The target is a nuclear transport factor 2 family protein from Bacteroidota, possibly a single domain of the full protein. Its binding site draws on helices, strands and loops, and mixes aromatic, aliphatic and acidic side chains. The binder was a 119-residue nanobody (VHH), numbered sequentially like the target rather than by an antibody scheme.

Target sequence: MRKLFIAFIAMAMLSACGNKTTPVAEEKPYDLEEVKTFIDSANKVYGDRFKTNDTAYYAATYCKDAVIMPEQMPQVSGRDGIRNFNYDEGKNKDFKVVISATSVYGGPDAVIEEGYYTFPGDDGVIVDKGKFIAIWKQEDGKWKLYREIWNTDNAPSK

Starting nanobody: QVQLVESGGGLVQPGGSLRLSCAASGSSISRLYVGWYRQAPGEQRESVASMNRAGDTGYADSVKGRFTISRDNAKNTVALQMNSLKPEDTAVYYCHALLADHKNMRSYWGQGTQVTVSS

A model of the two together, with the target as the first chain:
């Protein structure tokens, strides 16, 4: 499809001979603060979604080749594997993980998220807490989880 | 799969004591959040006591100072010592175990044991 130059944008990308003409719609500049806001929003809904076997959620949230690295077990690869790892056959109650990003940095090719997680209990006792690193990448222009590793702060009682 | 089996329920007079026990099998409880819930007829199930894997405990206000949760990782058991029992403690008591980490949570329940506090 050929696209000619458009005044909508101050910049047009034309290539030499043999190239498609556009005005290339001006690409939105990379903005780390927008990515931080997106990550914060994604973290807020995570706790609700692992209660369901929602393939659409996992397709929207994880890269096709995503890998997660749980404590004390082999890594889990791919959207279906990650969905099956998170799915609790309807036995979970309304426990919600609270995820707090403490540092988010990187560029358009990869964004690194460092943070803490807490599982609050029904009676004020923390079920679990720990820390994680996640790598986000763009897939089809959307930020998705690419890699994630975490471990607990809690040693077992003696 | 974790299986939980409660025991120790029964009939007791007000002011009496009972010790509930929950035997776990199929996996170690050392990494689990464990707890006790109860449900009286016509009421919602409520948390009574809990303990995370680090040994931190929590209690419903109605049982603080009277009930003590404990675990024995070597025996793979959870216990609830119930002292100074009141008629309002009458309920079915359920053992609960929860495997939770950053993005995974699995819940296991026992069948329940009846506690009746009556003259």
């Amino acid at each position: 499809m050929r696209k000619l130059f458009i005044a909508f944008i101050a910049m047009a990308m034309l290539s030499a001979c043999g190239n498609k003409t556009t005005p290339v719609a001006e690409e939105k500049p990379y903005d780390l603060e927008e990515v931080k806001t997106f990550i914060d929003s994604a973290n807020k809904v995570y706790g609700d979604r692992f209660k369901t076997n929602d393939t659409a959620y996992y397709a929207a949230t994880y890269c096709k080749d995503a890998v997660i690295m749980p404590e004390q077990m082999p890594q889990v690869s791919g959207r279906d594997g990650i969905r099956n790892f998170n799915y609790d056959e309807g036995k979970n109650k309304d426990f919600k993980v609270v995820i707090s990003a403490t540092s988010v940095y990187g560029g358009p090719d990869a964004v690194i998220e460092e943070g803490y997680y807490t599982f609050p209990g029904d009676d004020g006792v923390i079920v679990d807490k720990g820390k994680f690193i996640a790598i986000w990448k763009q897939e089809d222009g959307k930020w998705k989880l690419y890699r994630e590793i975490w471990n607990t702060d809690n040693a077992p009682s003696k | 799969q974790v299986q939980l089996v409660e025991s120790g329920g029964g009939l007791v007079q007000p002011g009496g004591s009972l010790r509930l026990s929950c035997a776990a099998s199929g996996s170690s409880i050392s990494r689990l959040y464990v707890g006790w819930y109860r449900q009286a007829p016509g009421e919602q199930r409520e948390s009574v006591a809990s303990m995370n894997r680090a040994g931190d405990t929590g209690y419903a206000d109605s049982v603080k100072g009277r009930f003590t949760i404990s675990r024995d990782n070597a025996k793979n058991t959870v216990a609830l010592q119930m002292n100074s029992l009141k008629p309002e403690d009458t309920a079915v008591y359920y053992c609960h175990a929860l495997l939770a980490d950053h993005k995974n949570m699995r819940s296991y329940w026992g069948q329940g044991t009846q506690v009746t506090v009556s003259s």

Every structure and binding outcome here was computed, and nothing was measured. Each mutant was made from, and compared with, the best design up to that point, called the working design.

## Mutant 1: R31N

R31N left predicted binding about unchanged. In CDR1, arginine had hydrogen-bonded to target Q72 and lain against it. The shorter asparagine kept only the hydrogen bond, which suggested that the long, charged side chain was dispensable. The working design retained R31.

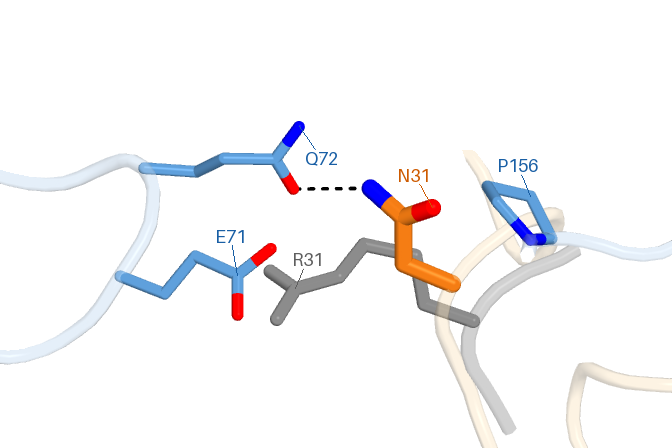
R31N near target E71, Q72 and P156, with the old side chain gray, the new one orange and target residues blue. These views use one predicted model apiece and draw its polar contacts as dashes; the text goes by what most predictions agree on, which may be fewer bonds.

## Mutant 2: N104S

N104S greatly improved predicted affinity and entered the working design. Both side chains at this CDR3 position rested on target F85. Nearby, binder R106 gained a hydrogen bond to the backbone of target Y87, while binder K103 lost its backbone bond to target Y46. The smaller serine may have let the loop settle differently, though its own contacts did not explain the gain.

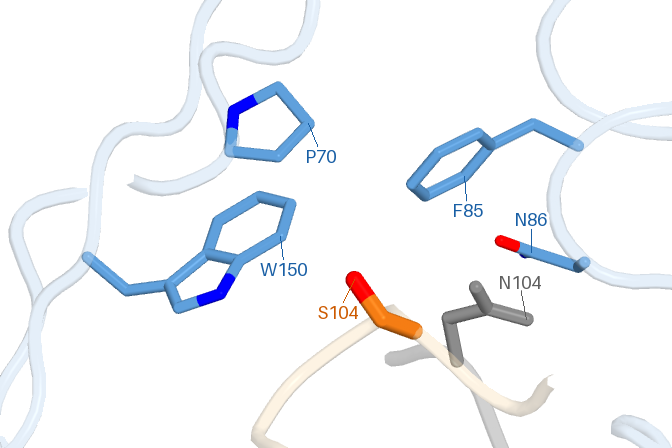
N104S with target P70, F85, N86 and W150.

## Mutant 3: S30N

Modelled binding of the S30N mutant was far weaker than that of the working design. Serine in CDR1 had only grazed target P156, and asparagine grazed S157 as well. Binder R31 and R53 lost their packing against target Q72 and T152, respectively, so the extra bulk may have displaced its neighbors. S30 stayed.

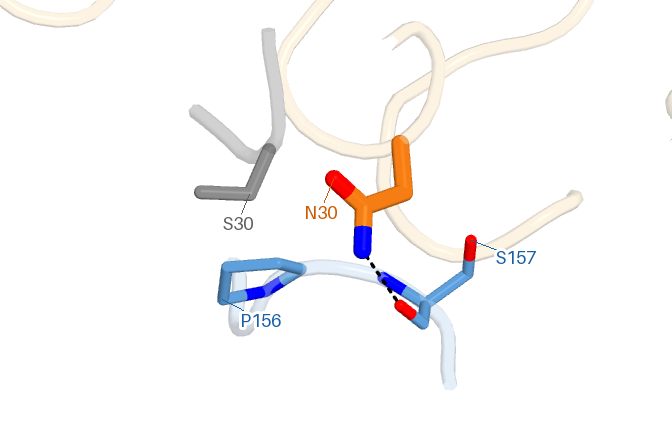
S30N beside target P156 and S157.

## Mutant 4: N52Y

With N52Y, engagement of the target was predicted to be severely impaired. The CDR2 asparagine had lain against target V125 and V127 and hydrogen-bonded to the backbone of I126. The tyrosine mutant could not be placed reliably on the target, perhaps because a large ring could not fit where the small amide had. It was dropped.

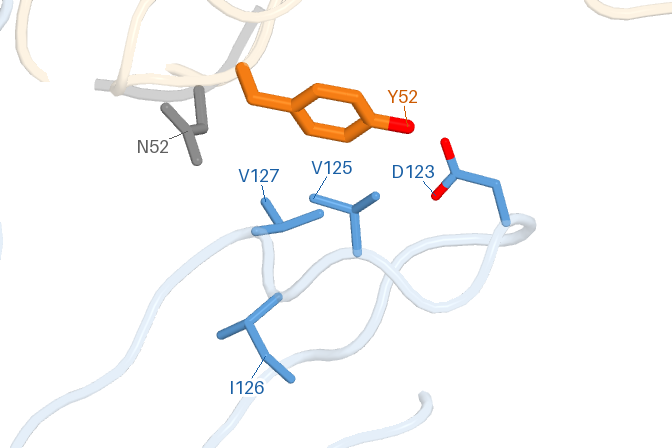
N52Y with target D123, V125, I126 and V127.

## Mutant 5: L98E

The computed verdict on L98E was strongly detrimental, and leucine stayed. This CDR3 residue had touched target F95 and V127, whereas glutamate reached only F95. A carboxylate was probably a poor match for these nonpolar partners, which could not repay the cost of stripping away its water.

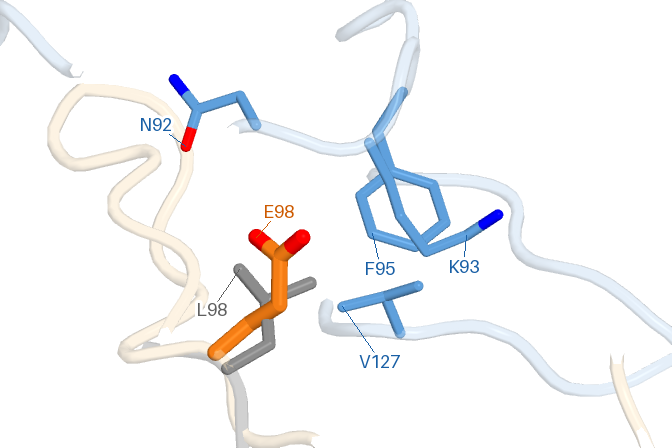
L98E with target N92, K93, F95 and V127.

## Mutant 6: K103W

In the models, K103W strongly disfavored complex formation. The CDR3 lysine had lain along target Y46 and W150 and formed a salt bridge with E148. Tryptophan added contacts with target I99, Y117 and F132, but the salt bridge vanished, as did the hydrogen bond from binder H102 to E148. Leaving that carboxylate without its partners likely outweighed the added packing, and K103 was kept.

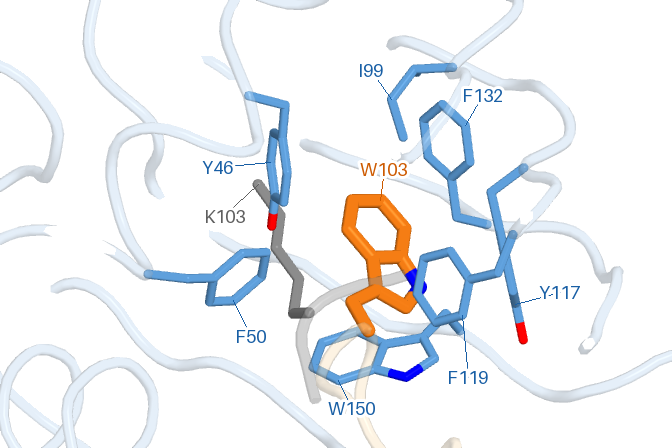
K103W among target Y46, I99, Y117, F132 and W150.

## Mutant 7: S30L

S30L sharply weakened predicted binding and was discarded. Leucine made fuller contact with target P156 than serine had, but binder R53 lost its salt bridge to target E71. The packing of binder R31 and R53 also suffered, just as with S30N. Position 30 seemed to need a small side chain, whatever the polarity of the replacement.

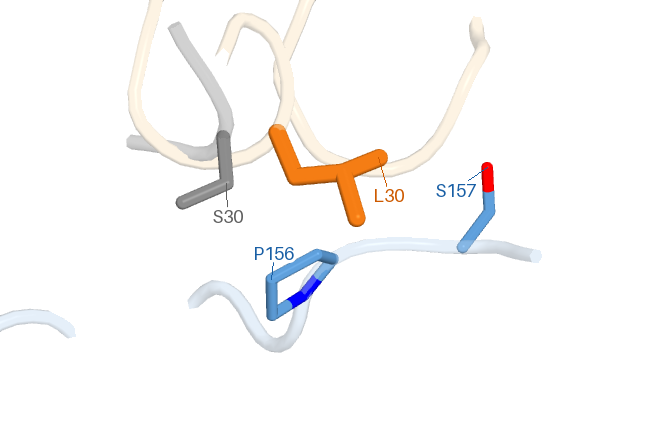
S30L beside target P156 and S157.

## Mutant 8: S104W

S104W lowered predicted affinity by a wide margin. Tryptophan touched target F85, as serine had, and gained no new partner. Farther away, binder R31 lost packing on target Q72, and binder R53 lost target E71 and T152. The bulky ring may have shifted the nanobody, so serine remained.

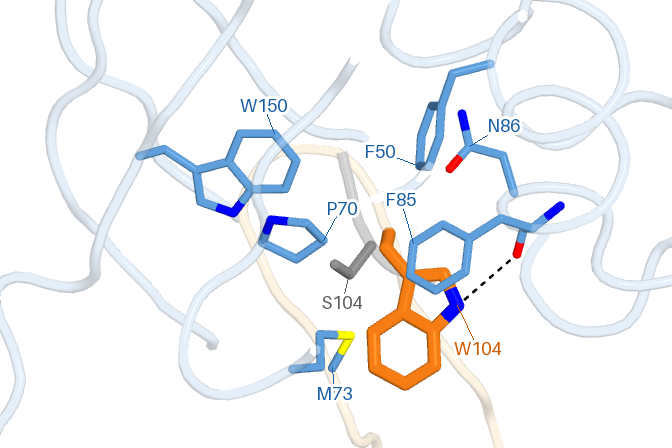
S104W with target F50, M73, F85, N86 and W150.

## Mutant 9: S104A

The S104A mutant was predicted to bind far more weakly than the working design and was set aside. Alanine still met target F85, and the unchanged contacts offered no explanation. With asparagine, tryptophan and alanine all trailing serine, the position may have required both small size and a hydroxyl.

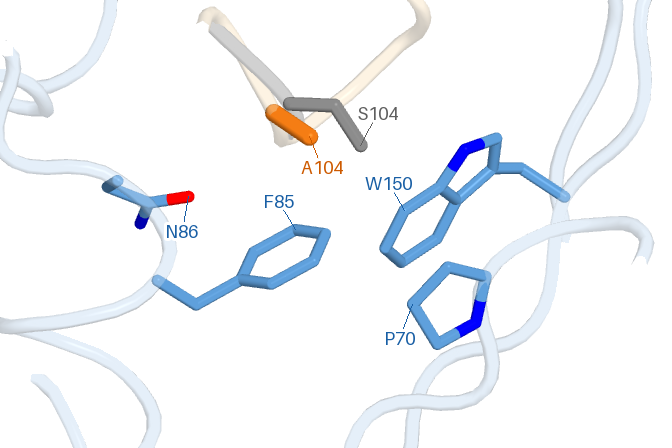
S104A with target P70, F85, N86 and W150.

## Mutant 10: H102R

H102R was expected to preserve engagement at about the same level. The CDR3 histidine had sat among target I99, Y117, F132, E148 and W150, hydrogen-bonding to E148. Arginine kept all five partners and turned that bond into a salt bridge. The cost of burying a charge in such a nonpolar pocket may have cancelled the benefit, and histidine was retained.

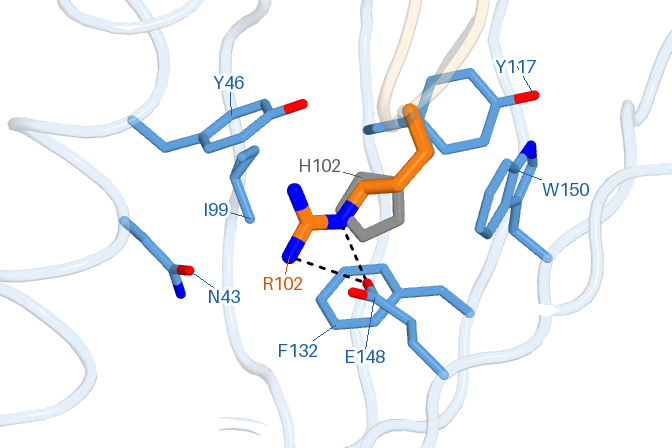
H102R among target I99, Y117, F132, E148 and W150.

## Mutant 11: N52K

N52K was computed to be highly detrimental and was not kept. No dependable model of the complex emerged. A long, charged lysine was presumably ill suited to replace an asparagine that fitted against target V125 and V127 while bonding to the I126 backbone.

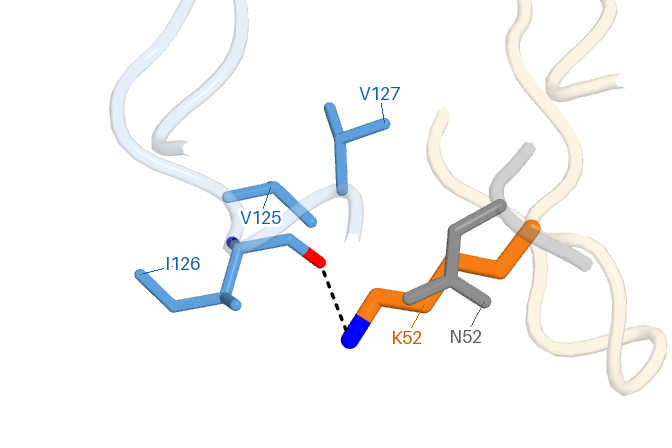
N52K with target V125, I126 and V127.

## Mutant 12: L98I

Relative to the working design, L98I appeared to make the modelled complex much less favorable. Isoleucine kept target V127 but lost F95, and binder R53 and A54 lost contacts with target S157 and N154, respectively. H102R had also broken the contact between binder L98 and target F95, at no evident cost, so that loss alone was an unlikely cause. Leucine's shape seemed to matter beyond its hydrophobicity, and it stayed.

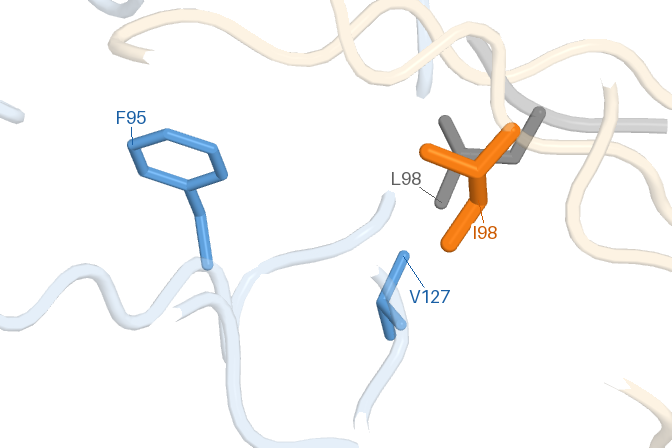
L98I with target F95 and V127.

## Mutant 13: D101I

D101I weakened predicted binding. The CDR3 aspartate had touched target Y117 and hydrogen-bonded to W150, despite lying near the like-charged D128. With isoleucine the nanobody took a different pose, in which this residue met target Y46, F50, N86 and F95. Aspartate may have helped fix the loop's position, and it was kept.

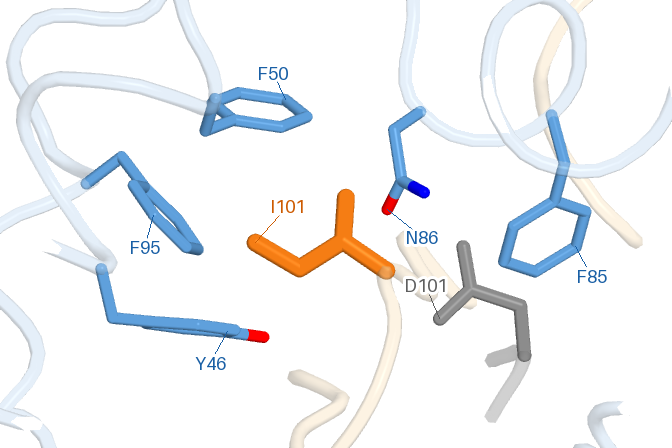
D101I with target Y46, F50, N86 and F95, the old binder laid onto the new pose.

## Mutant 14: N52M

N52M greatly reduced predicted affinity and was dropped. Methionine might have suited target V125 and V127, but its side chain could not replace asparagine's hydrogen bond to the I126 backbone, and the pose was again uncertain. Aromatic, charged and nonpolar replacements had now fared alike, pointing to a need for the compact amide.

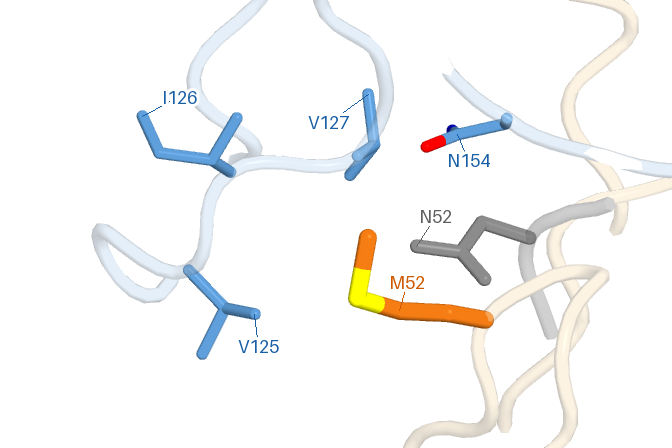
N52M with target V125, I126, V127 and N154.

## Mutant 15: H102L

Modelled binding of the H102L mutant was stronger, and it became the working design. Leucine kept histidine's packing against target I99, Y117, F132, E148 and W150. It gave up the hydrogen bond to E148, while its backbone gained one to target Y46. Together with the neutral result for arginine, this suggested that the pocket valued nonpolar filling over a polar bond from this position.

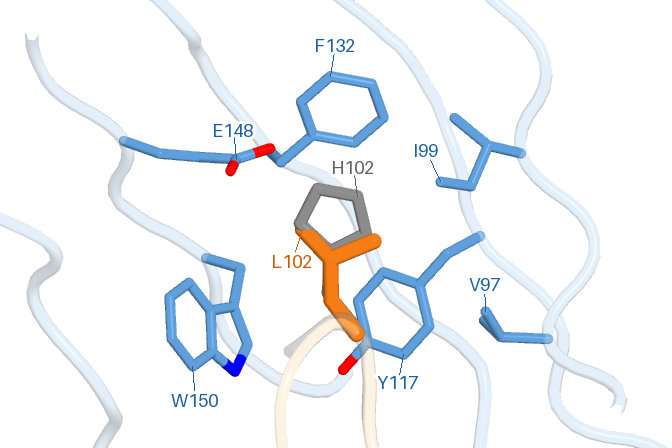
H102L among target V97, I99, Y117, F132, E148 and W150.

## Mutant 16: G58K

With G58K, engagement was predicted to be impaired. The CDR2 glycine had only brushed target D123 and V125. Lysine pressed against both without forming a salt bridge, and binder framework residue Y37 lost its hydrogen bond to target D122. The added side chain may have crowded this edge of the interface, so glycine remained.

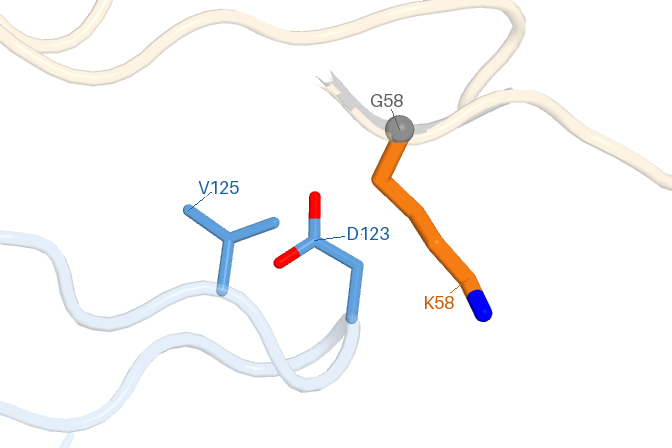
G58K beside target D123 and V125, the old binder laid onto the new pose.

## Mutant 17: M105Y

M105Y was judged beneficial in the predictions and joined the working design. The CDR3 methionine had contacted target D94, F95 and F119. Tyrosine held all three and also reached target F50 and N92. Its broad ring probably filled this phenylalanine-rich patch more completely.

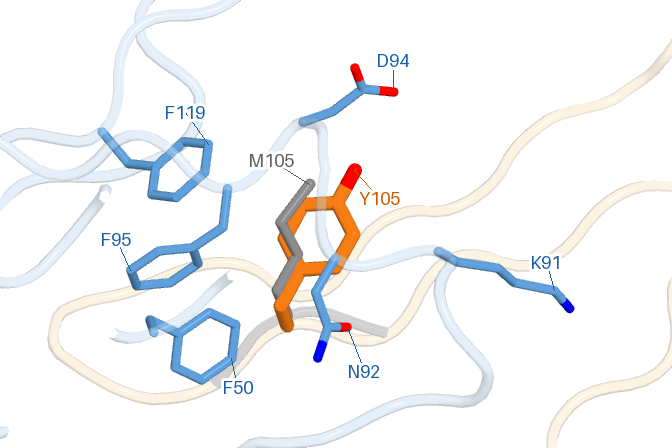
M105Y among target F50, N92, D94, F95 and F119.

## Mutant 18: A100R

A100R seemed to strongly disfavor the modelled complex and was not adopted. The CDR3 alanine had rested on target F119. With arginine the nanobody bound in another pose, where this residue touched target F95 instead. The original spot probably had no room for a long, charged side chain.

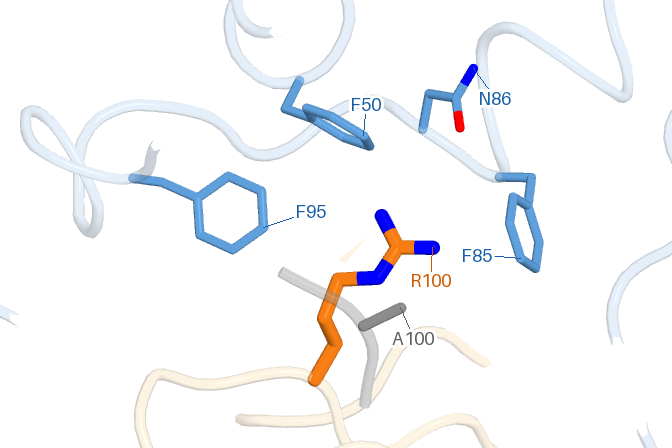
A100R with target F50, F85, N86 and F95, the old binder laid onto the new pose.

## The final design

The best design overall was N104S+H102L+M105Y, with all three substitutions in CDR3. It was predicted to bind far better than the starting nanobody, and its interface was modelled with confidence.

Final sequence: QVQLVESGGGLVQPGGSLRLSCAASGSSISRLYVGWYRQAPGEQRESVASMNRAGDTGYADSVKGRFTISRDNAKNTVALQMNSLKPEDTAVYYCHALLADLKSYRSYWGQGTQVTVSS

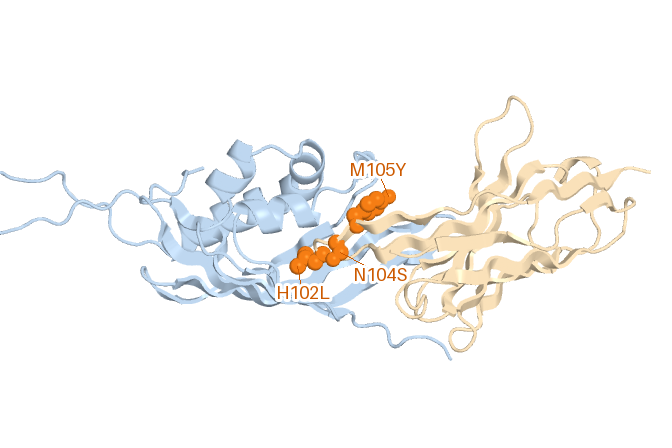
The whole final complex, with the target pale blue, the binder pale orange and the side chains that differ from the start as orange spheres.

## What this target wants from a binder

The predictions favored a CDR3 fitted closely to the target's aromatic surfaces. Binder position 102 did best with leucine in the pocket formed by target I99, Y117, F132 and W150, and position 105 with tyrosine against target F50, F95 and F119. Serine was preferred at 104 beside target F85, leucine at 98 against V127, and alanine at 100 against F119.

They also favored keeping specific polar links: binder K103 to target E148, binder D101 to target W150, and binder N52 to the target I126 backbone. Binder R53, and framework residues Y37 and S47, held target E71, D122 and D123, respectively, but were never varied. Position 31 tolerated asparagine.

The models argued against added bulk at binder positions 30, 52, 58, 100 and 104, charge or beta-branching at 98, loss of the hydroxyl at 104, and hydrophobic replacements at 101 and 103. A side chain that touched more of the target often fared worse when its neighbors lost their own contacts.